Side-chain swaps in a minibinder against VasD

The target was VasD, a type VI secretion system protein from Povalibacter.

Target sequence: MKWGWKSWVVVAAAAMLAAGCGSAPPKPAAAKATITASADVNPDREGRASPVHVRIFQLKEDGAFMGSDFWALVDKEQETLGPALVQRLEFDLTPSESKEFELKISPDARVLGVMAEYADYRNAQWRVVAQAPNKTLLDLVKKDRVTFEIGKDKVGIAVGD

Starting binder sequence: MDEEEEEDEEYFRYLARFLIRIARAMAEEDPNYDHSGSEETFAMELERFVEFLEKRERRRRRA

Predicted starting complex, target first:
């Protein structure tokens, strides 16, 4: 009976101070990104490299993106991706063109997707997904670069390097 | 053949869609759409479009 209620007040106040130290919300991750079109990108019907339109997605999951057909994504993107769509970026690239940008990765995004609107899409690997990096992962691996490779008839995503 | 006509119609749609998209991008600001160099891209695709139309007309004259 030597323990006063004032001792519990001091303990409670200390706990409240400790609880307040770590209340900041997580920040979106940012990465340096490059998108590059190959010299032979998107051959036309004469076999010549041609400009290509590219969409980069941040998604909550990849099911709608990977399960939809090409024209559904091209013509009805919002209807097709629905609540999975977090963010979208678009690029027009000429053969051999390379563009650098800052990729702000939403904390809600779990997947990065890329699609290239190849003229001969039926014979192309026109879409691919990768796990979206987050700030913790980028800090741990000390990698802050994402590369989108738009090849002749195949797209790719590389995280790091 | 029906296959060549189907390919022509799909390619026509592809080129027209591409040109319309670039023209809209040049007319509007969208922070999520990088349209730098759009004038050169538009000119290249327009040349491809005209070339396609001329070749299709030649094929149709043979039919």
């Amino acid at each position: 009976m030597k323990w006063g209620w004032k001792s519990w007040v001091v303990v409670a106040a200390a706990a409240m101070l400790a609880a307040g130290c770590g209340s900041a919300p997580p920040k979106p991750a940012a990465a340096k990104a490059t998108i590059t079109a190959s010299a032979d990108v998107n051959p036309d019907r004469e076999g010549r490299a041609s400009p290509v339109h590219v969409r980069i997605f941040q998604l909550k999951e990849d099911g709608a993106f990977m399960g939809s057909d090409f024209w559904a994504l091209v013509d009805k993107e919002q209807e097709t991706l629905g609540p999975a769509l977090v963010q979208r970026l678009e690029f027009d690239l000429t053969p051999s063109e390379s563009k650098e940008f800052e990729l702000k990765i939403s904390p809600d995004a779990r997947v990065l997707g890329v699609m290239a609107e190849y003229a001969d899409y039926r014979n192309a690997q026109w879409r691919v997904v990768a796990q979206a990096p987050n700030k913790t992962l980028l800090d741990l691996v000390k990698k802050d670069r994402v590369t989108f490779e738009i090849g002749k008839d195949k797209v790719g995503i590389a995280v790091g390097d | 053949m029906d296959e060549e006509e189907e390919e022509d119609e799909e390619y026509f749609r592809y080129l027209a869609r591409f040109l319309i998209r670039i023209a809209r991008a040049m007319a509007e600001e969208d922070p999520n759409y990088d349209h730098s160099g759009s004038e050169e891209t538009f000119a290249m695709e327009l040349e491809r479009f005209v070339e396609f139309l001329e070749k299709r007309e030649r094929r149709r004259r043979r039919a």

The site on VasD comprised a patch of strands, including His53 and Glu90 to Asp92, loops bearing Arg45, Pro51 and Glu117 to Arg122, and a helical stretch bearing Trp71 and Asp75. The 63-residue binder met it with two helices and their connecting loop. All structures and binding changes described here were computed predictions, not laboratory observations. Each variant was compared with the parent sequence, meaning the best design up to that point.

1. Tyr33→Lys replaced a binder loop residue that lay against target His53, Glu90 and Asp92 and hydrogen-bonded to Asp92. The swap was expected to hurt. Lysine kept only the Glu90 contact, suggesting that a positive charge could not stand in for the ring and its hydroxyl, even beside acidic residues.

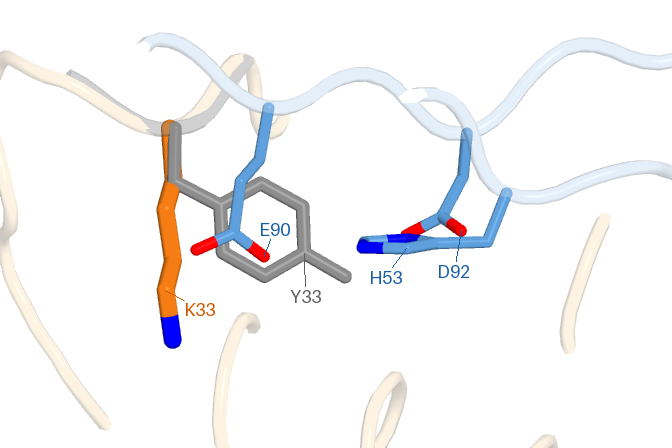
Tyr33→Lys, with the old side chain in gray, the new one in orange, and target His53, Glu90 and Asp92 in blue. Each close-up shows one of several predicted models, with close polar atoms joined by dashes; only those that persist from model to model count as bonds in the text.

2. Tyr33→Asn put a small amide in place of the same ring beside target His53, Glu90 and Asp92. This too was expected to hurt. Asparagine touched only Glu90 and, though capable of hydrogen bonding, was probably too short to span the patch.

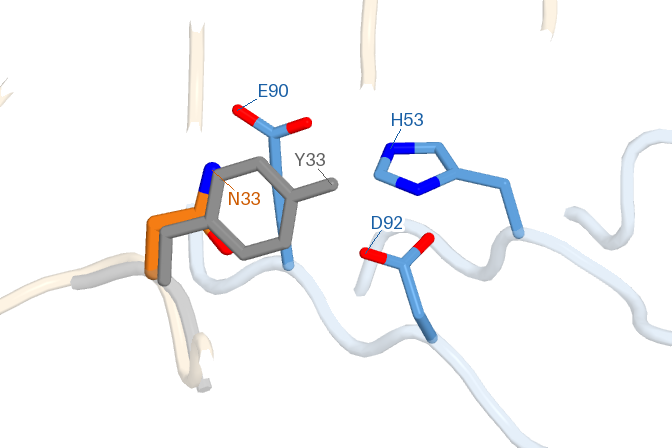
Tyr33→Asn beside target His53, Glu90 and Asp92.

3. Tyr11→Leu altered a first-helix residue resting on target Arg45. The change was expected to help, and it entered the parent sequence. Leucine still lay against Arg45, which gained a backbone hydrogen bond with binder Glu7. The smaller side chain may have let the helix settle more comfortably against this target loop.

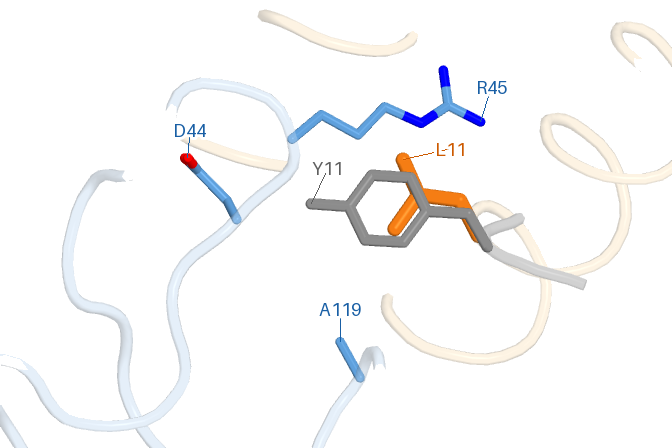
Tyr11→Leu with target Asp44, Arg45 and Ala119.

4. Tyr14→Trp enlarged a first-helix residue that touched target Tyr118 and Ala119 and hydrogen-bonded to Asn42 and the Glu117 backbone. It was expected to hurt greatly. Tryptophan reached target Trp71 and bonded to the backbone of Glu117 and Tyr118, but not to Asn42. The lost bond or the extra bulk may have been costly in these surroundings.

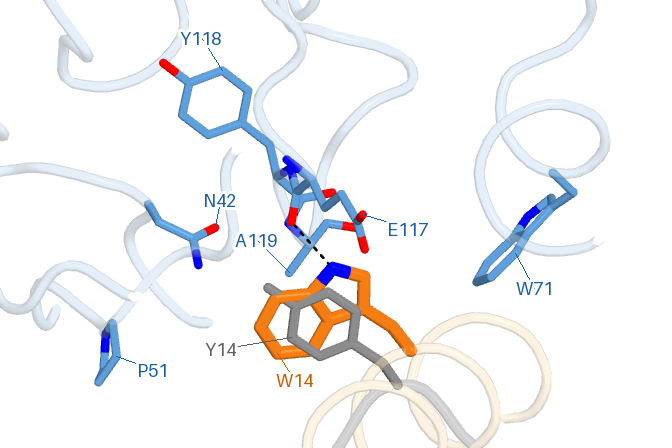
Tyr14→Trp among target Asn42, Trp71, Glu117, Tyr118 and Ala119.

5. Glu10→Asp + Tyr14→Trp shortened the first-helix partner of target Arg122 while again replacing the tyrosine bonded to Asn42. The pair was expected to hurt. Aspartate kept the Arg122 salt bridge and bonded to target Tyr121, but binder Phe18 lost its contacts with target Pro51, Val52 and His53, perhaps because the helix had shifted.

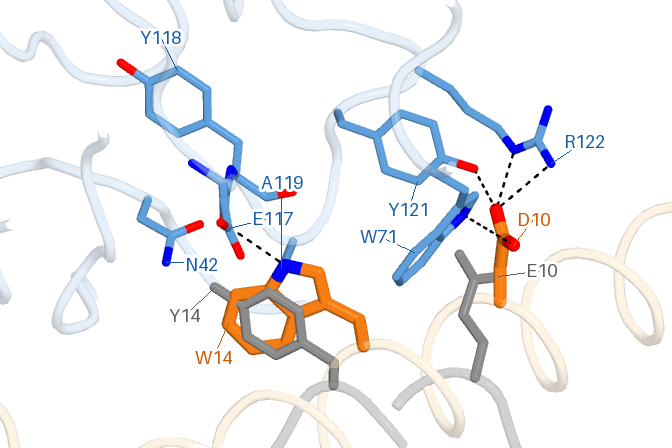
Glu10→Asp + Tyr14→Trp near target Asn42, Trp71, Tyr121 and Arg122.

6. Tyr33→Val + Arg56→Tyr removed the ring lying on target His53, Glu90 and Asp92 and changed a second-helix residue with no lasting target contact. The variant was expected to hurt binding. Valine reached only Glu90, and the new tyrosine stayed off the interface. The earlier single swaps made position 33 the likelier cause.

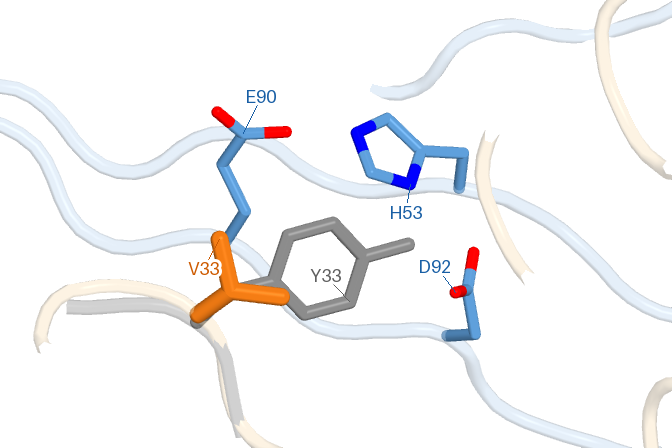
Tyr33→Val beside target His53, Glu90 and Asp92.

7. Glu10→His + Met44→Lys replaced the acid paired with target Arg122 and a second-helix methionine touching target Pro51 and Thr94. Together they were expected to hurt badly. Histidine merely grazed target Tyr121 and Arg122, and lysine found no stable partner. Losing the salt bridge, the nonpolar contact or both could have been responsible.

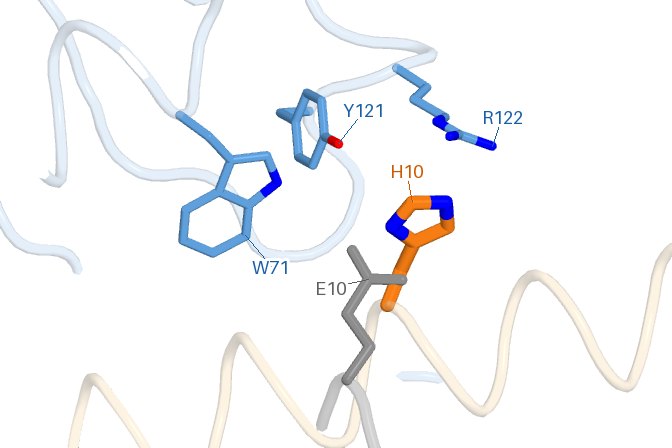
Glu10→His with target Trp71, Tyr121 and Arg122.

8. Glu10→Leu + Arg21→Tyr changed the partner of target Arg122 and a first-helix arginine that touched target His53, paired with Glu117 and sat near the like-charged Arg55. The combination was expected to hurt severely. The binder could no longer be placed reliably, possibly because both salt bridges had been removed.

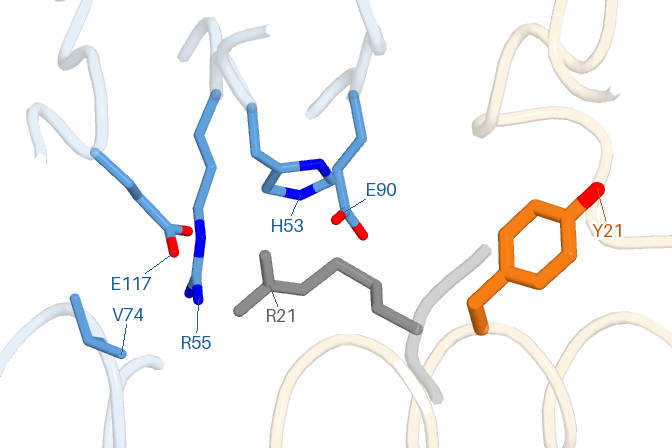
Arg21→Tyr with target His53, Arg55, Val74, Glu90 and Glu117.

9. Thr41→Val + Glu45→Ile changed two second-helix residues lying against target Pro51, the threonine also touching Thr94. These swaps were expected to help, and both were carried forward. Both new side chains met Pro51, and valine touched target Asp92 instead of Thr94. Nonpolar groups plausibly suited the proline ring better, although neither swap was tested alone.

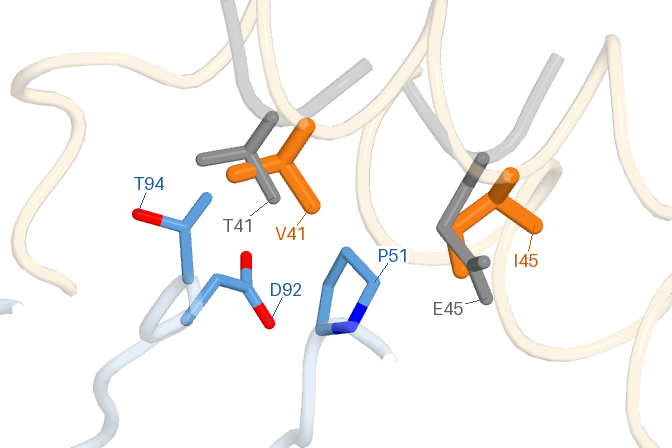
Thr41→Val + Glu45→Ile with target Pro51, Asp92 and Thr94.

10. Tyr14→Arg + Arg48→Trp replaced the tyrosine bonded to target Asn42 and a second-helix arginine that paired with target Asp44 and bonded to Ser50 and the Ala49 backbone. This variant was expected to hurt binding greatly. No dependable arrangement of the complex emerged, so contacts could not show which swap mattered more.

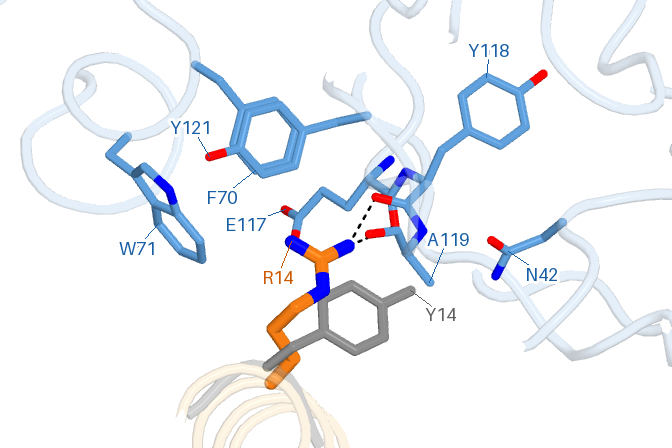
Tyr14→Arg among target Asn42, Trp71, Glu117 and Tyr118.

11. Arg48→Glu reversed the charge of the binder residue that met target Asp44, Ala49, Ser50 and the target's own Arg48. It was expected to make little difference. Glutamate lost those contacts and sat near the similarly charged Asp44. The arginine's bonds may have been offset by repulsion from target Arg48, leaving little to lose.

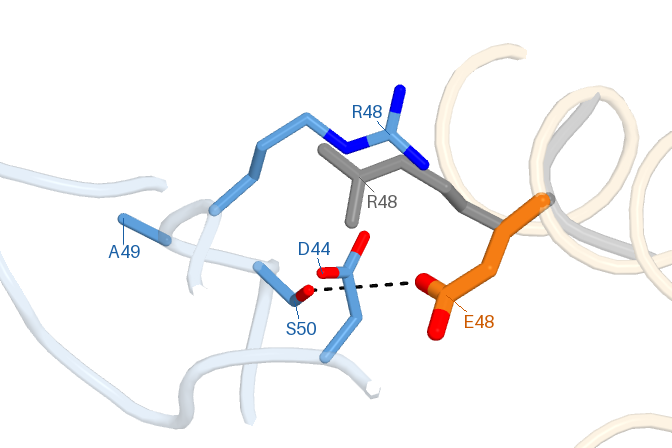
Binder Arg48→Glu with target Asp44, Arg48, Ala49 and Ser50.

12. Phe18→Leu + Arg21→Leu replaced a first-helix ring covering target Pro51, Val52 and His53 and the arginine paired with target Glu117. Binding was expected to stay about the same. Both leucines touched only His53, while binder Arg13 gained a salt bridge to target Asp75. That bridge, and relief of repulsion from target Arg55, may have balanced the losses.

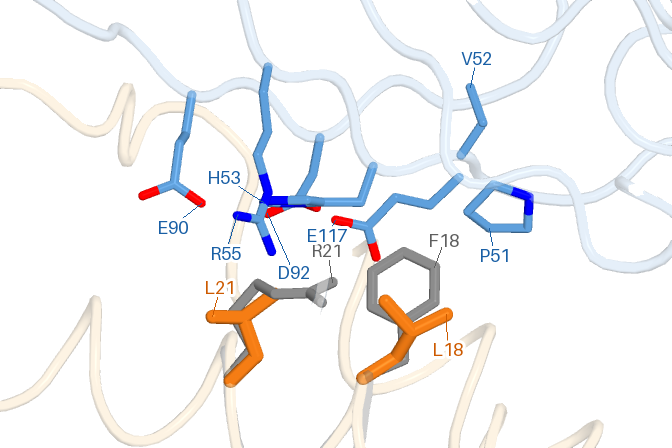
Phe18→Leu + Arg21→Leu near target Pro51, His53, Arg55 and Glu117.

13. Tyr14→Phe + Val41→Phe removed the hydroxyl bonded to target Asn42 and Glu117 and enlarged the valine on target Pro51 and Asp92. The pair was expected to hurt substantially. Both rings touched more of the target, but the hydrogen bonds vanished and binder Leu11 left target Arg45. Added contact apparently could not make up for lost bonds or altered seating.

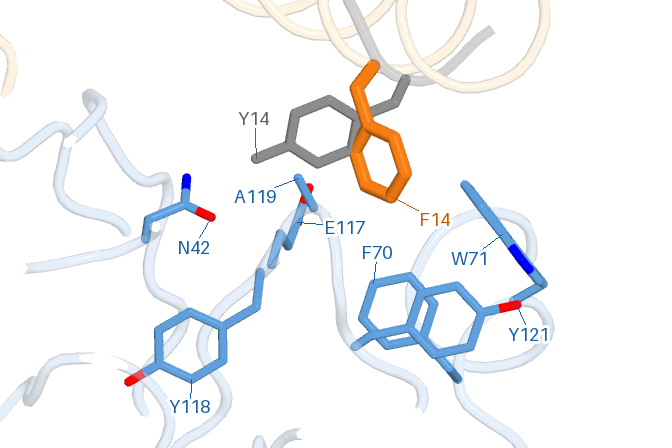
Tyr14→Phe among target Asn42, Phe70, Trp71, Glu117 and Tyr121.

14. Tyr14→Phe + Tyr33→Val changed both the tyrosine bonded to target Asn42 and Glu117 and the one bonded to target Asp92. The swaps were expected to hurt. Phenylalanine lay among target Phe70, Trp71, Tyr118 and Tyr121, while valine touched only Glu90. Neither side chain could form hydrogen bonds, which probably contributed.

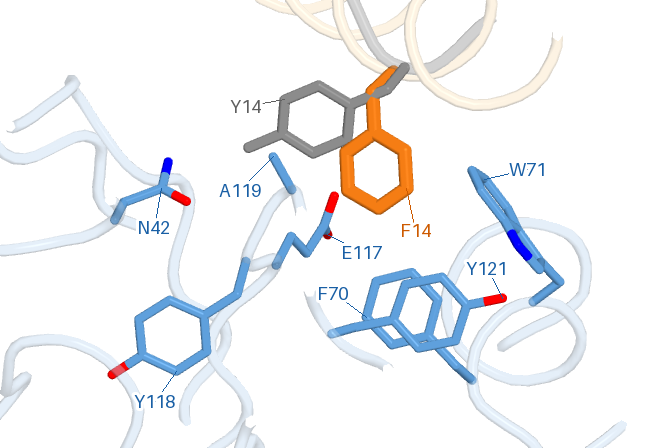
Tyr14→Phe with target Asn42, Phe70, Trp71, Tyr118 and Tyr121.

15. Asp8→Tyr + Tyr14→Glu replaced a first-helix acid paired with target Arg45 and the tyrosine bonded to target Asn42 and Glu117. This was expected to hurt severely. The binder's position became uncertain. Plausible causes included the missing salt bridge, the missing ring and a new negative charge near Glu117.

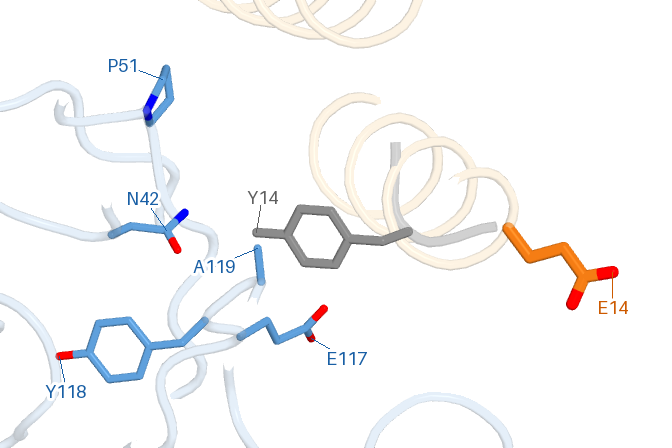
Tyr14→Glu, overlaid on the parent's pose, with target Asn42, Pro51, Glu117, Tyr118 and Ala119.

16. His35→Thr + Ala43→Gly altered a loop residue and a second-helix residue, neither in regular contact with the target. The changes were expected to help, and both joined the parent sequence. The new residues made no lasting target contact either, so the interface did not explain the gain.

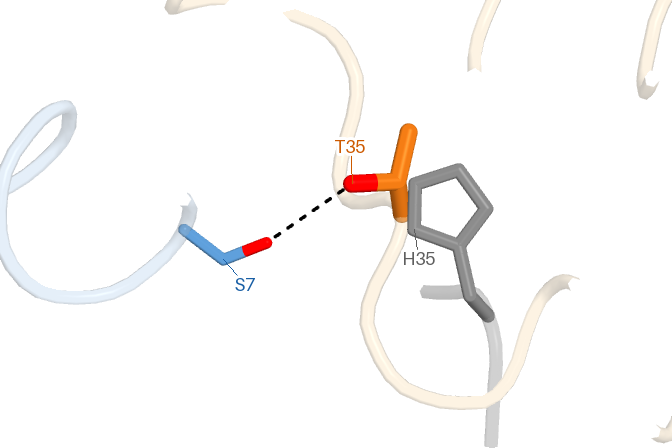
His35→Thr shown with target Ser7.

17. Arg48→Glu + Val50→Leu replaced the binder arginine paired with target Asp44 and a second-helix valine outside the interface. The variant was expected neither to help nor to hurt appreciably. Glutamate again gave up the arginine's bonds and leucine added no contact, supporting the view that those bonds brought little net benefit.

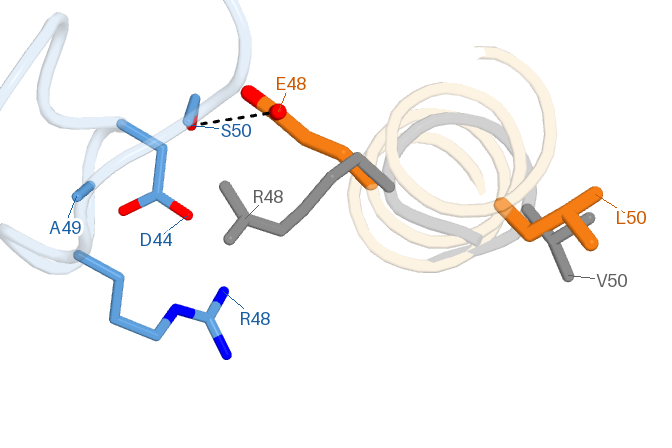
Binder Arg48→Glu + Val50→Leu with target Asp44, Arg48, Ala49 and Ser50.

18. Glu40→Lys + Arg48→Glu reversed two second-helix charges, the first without a regular target partner and the second paired with target Asp44. Little change was expected. Lysine only brushed target Thr94, probably too lightly to matter, and glutamate lay near Asp44 as before.

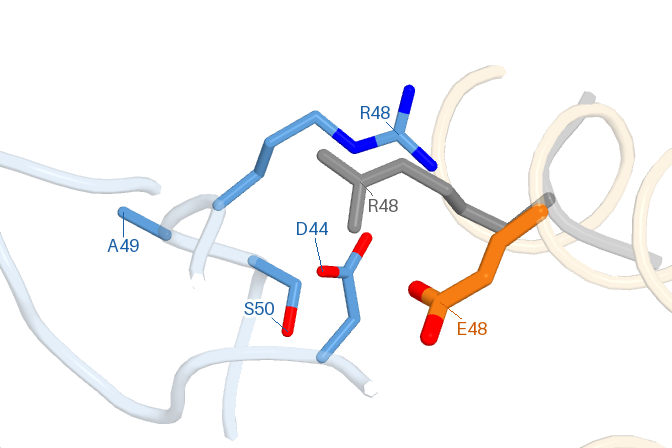
Binder Arg48→Glu beside target Asp44, Arg48, Ala49 and Ser50.

19. Tyr14→Trp + Arg17→Val changed the tyrosine bonded to target Asn42 and, a helical turn away, an arginine that lay on target Trp71 and paired with Asp75. The expected effect was roughly neutral. Tryptophan touched Trp71 and bonded to the target's Glu117 backbone, valine made only glancing contacts, and binder Arg13 took over the Asp75 bridge. A smaller neighbor may have made room for tryptophan, although the parent sequence had also changed since that swap was tried alone.

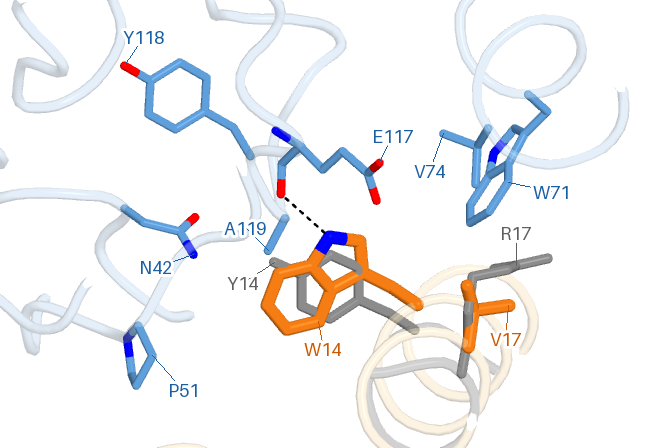
Tyr14→Trp + Arg17→Val near target Asn42, Trp71, Val74 and Glu117.

The best design was variant 16, carrying Tyr11→Leu + His35→Thr + Thr41→Val + Ala43→Gly + Glu45→Ile. It was predicted to bind far better than the starting design, and its interface was modelled with confidence.

Final binder sequence: MDEEEEEDEELFRYLARFLIRIARAMAEEDPNYDTSGSEEVFGMILERFVEFLEKRERRRRRA

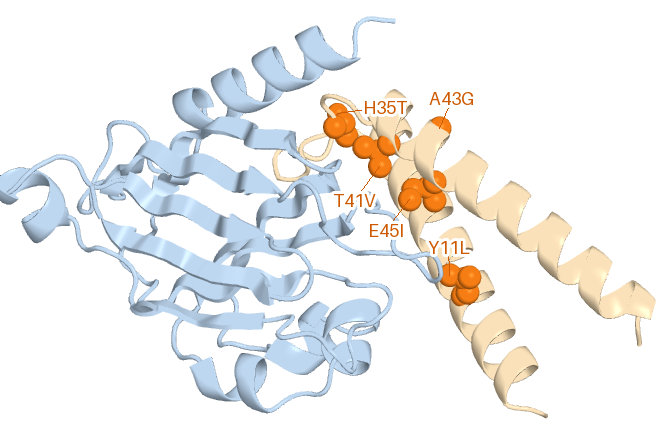
The final complex, with the target in pale blue, the binder in pale orange and the side chains that differ from the start as orange spheres.

The predictions favored a binder anchored by two tyrosines, each combining ring contact with hydrogen bonding: Tyr14 against target Asn42 and Glu117 to Ala119, and Tyr33 across target His53, Glu90 and Asp92. They also favored leucine at binder position 11, against target Arg45, and moderately sized nonpolar side chains at 41, 44 and 45, around target Pro51. An acid at binder position 10, facing target Arg122, appeared worth keeping, although the evidence there and around Pro51 came from paired swaps. Binder Thr35 and Gly43 were favored together for reasons the contacts did not reveal.

Binder position 48 tolerated glutamate, and positions 18 and 21 tolerated a pair of leucines. The predictions argued against replacing Tyr33 with a nonaromatic side chain, and against replacing Tyr14, where only tryptophan accompanied by valine at 17 broke even. Lysine at 44 and phenylalanine at 41 also warranted caution, since each appeared only in a pair expected to hurt greatly.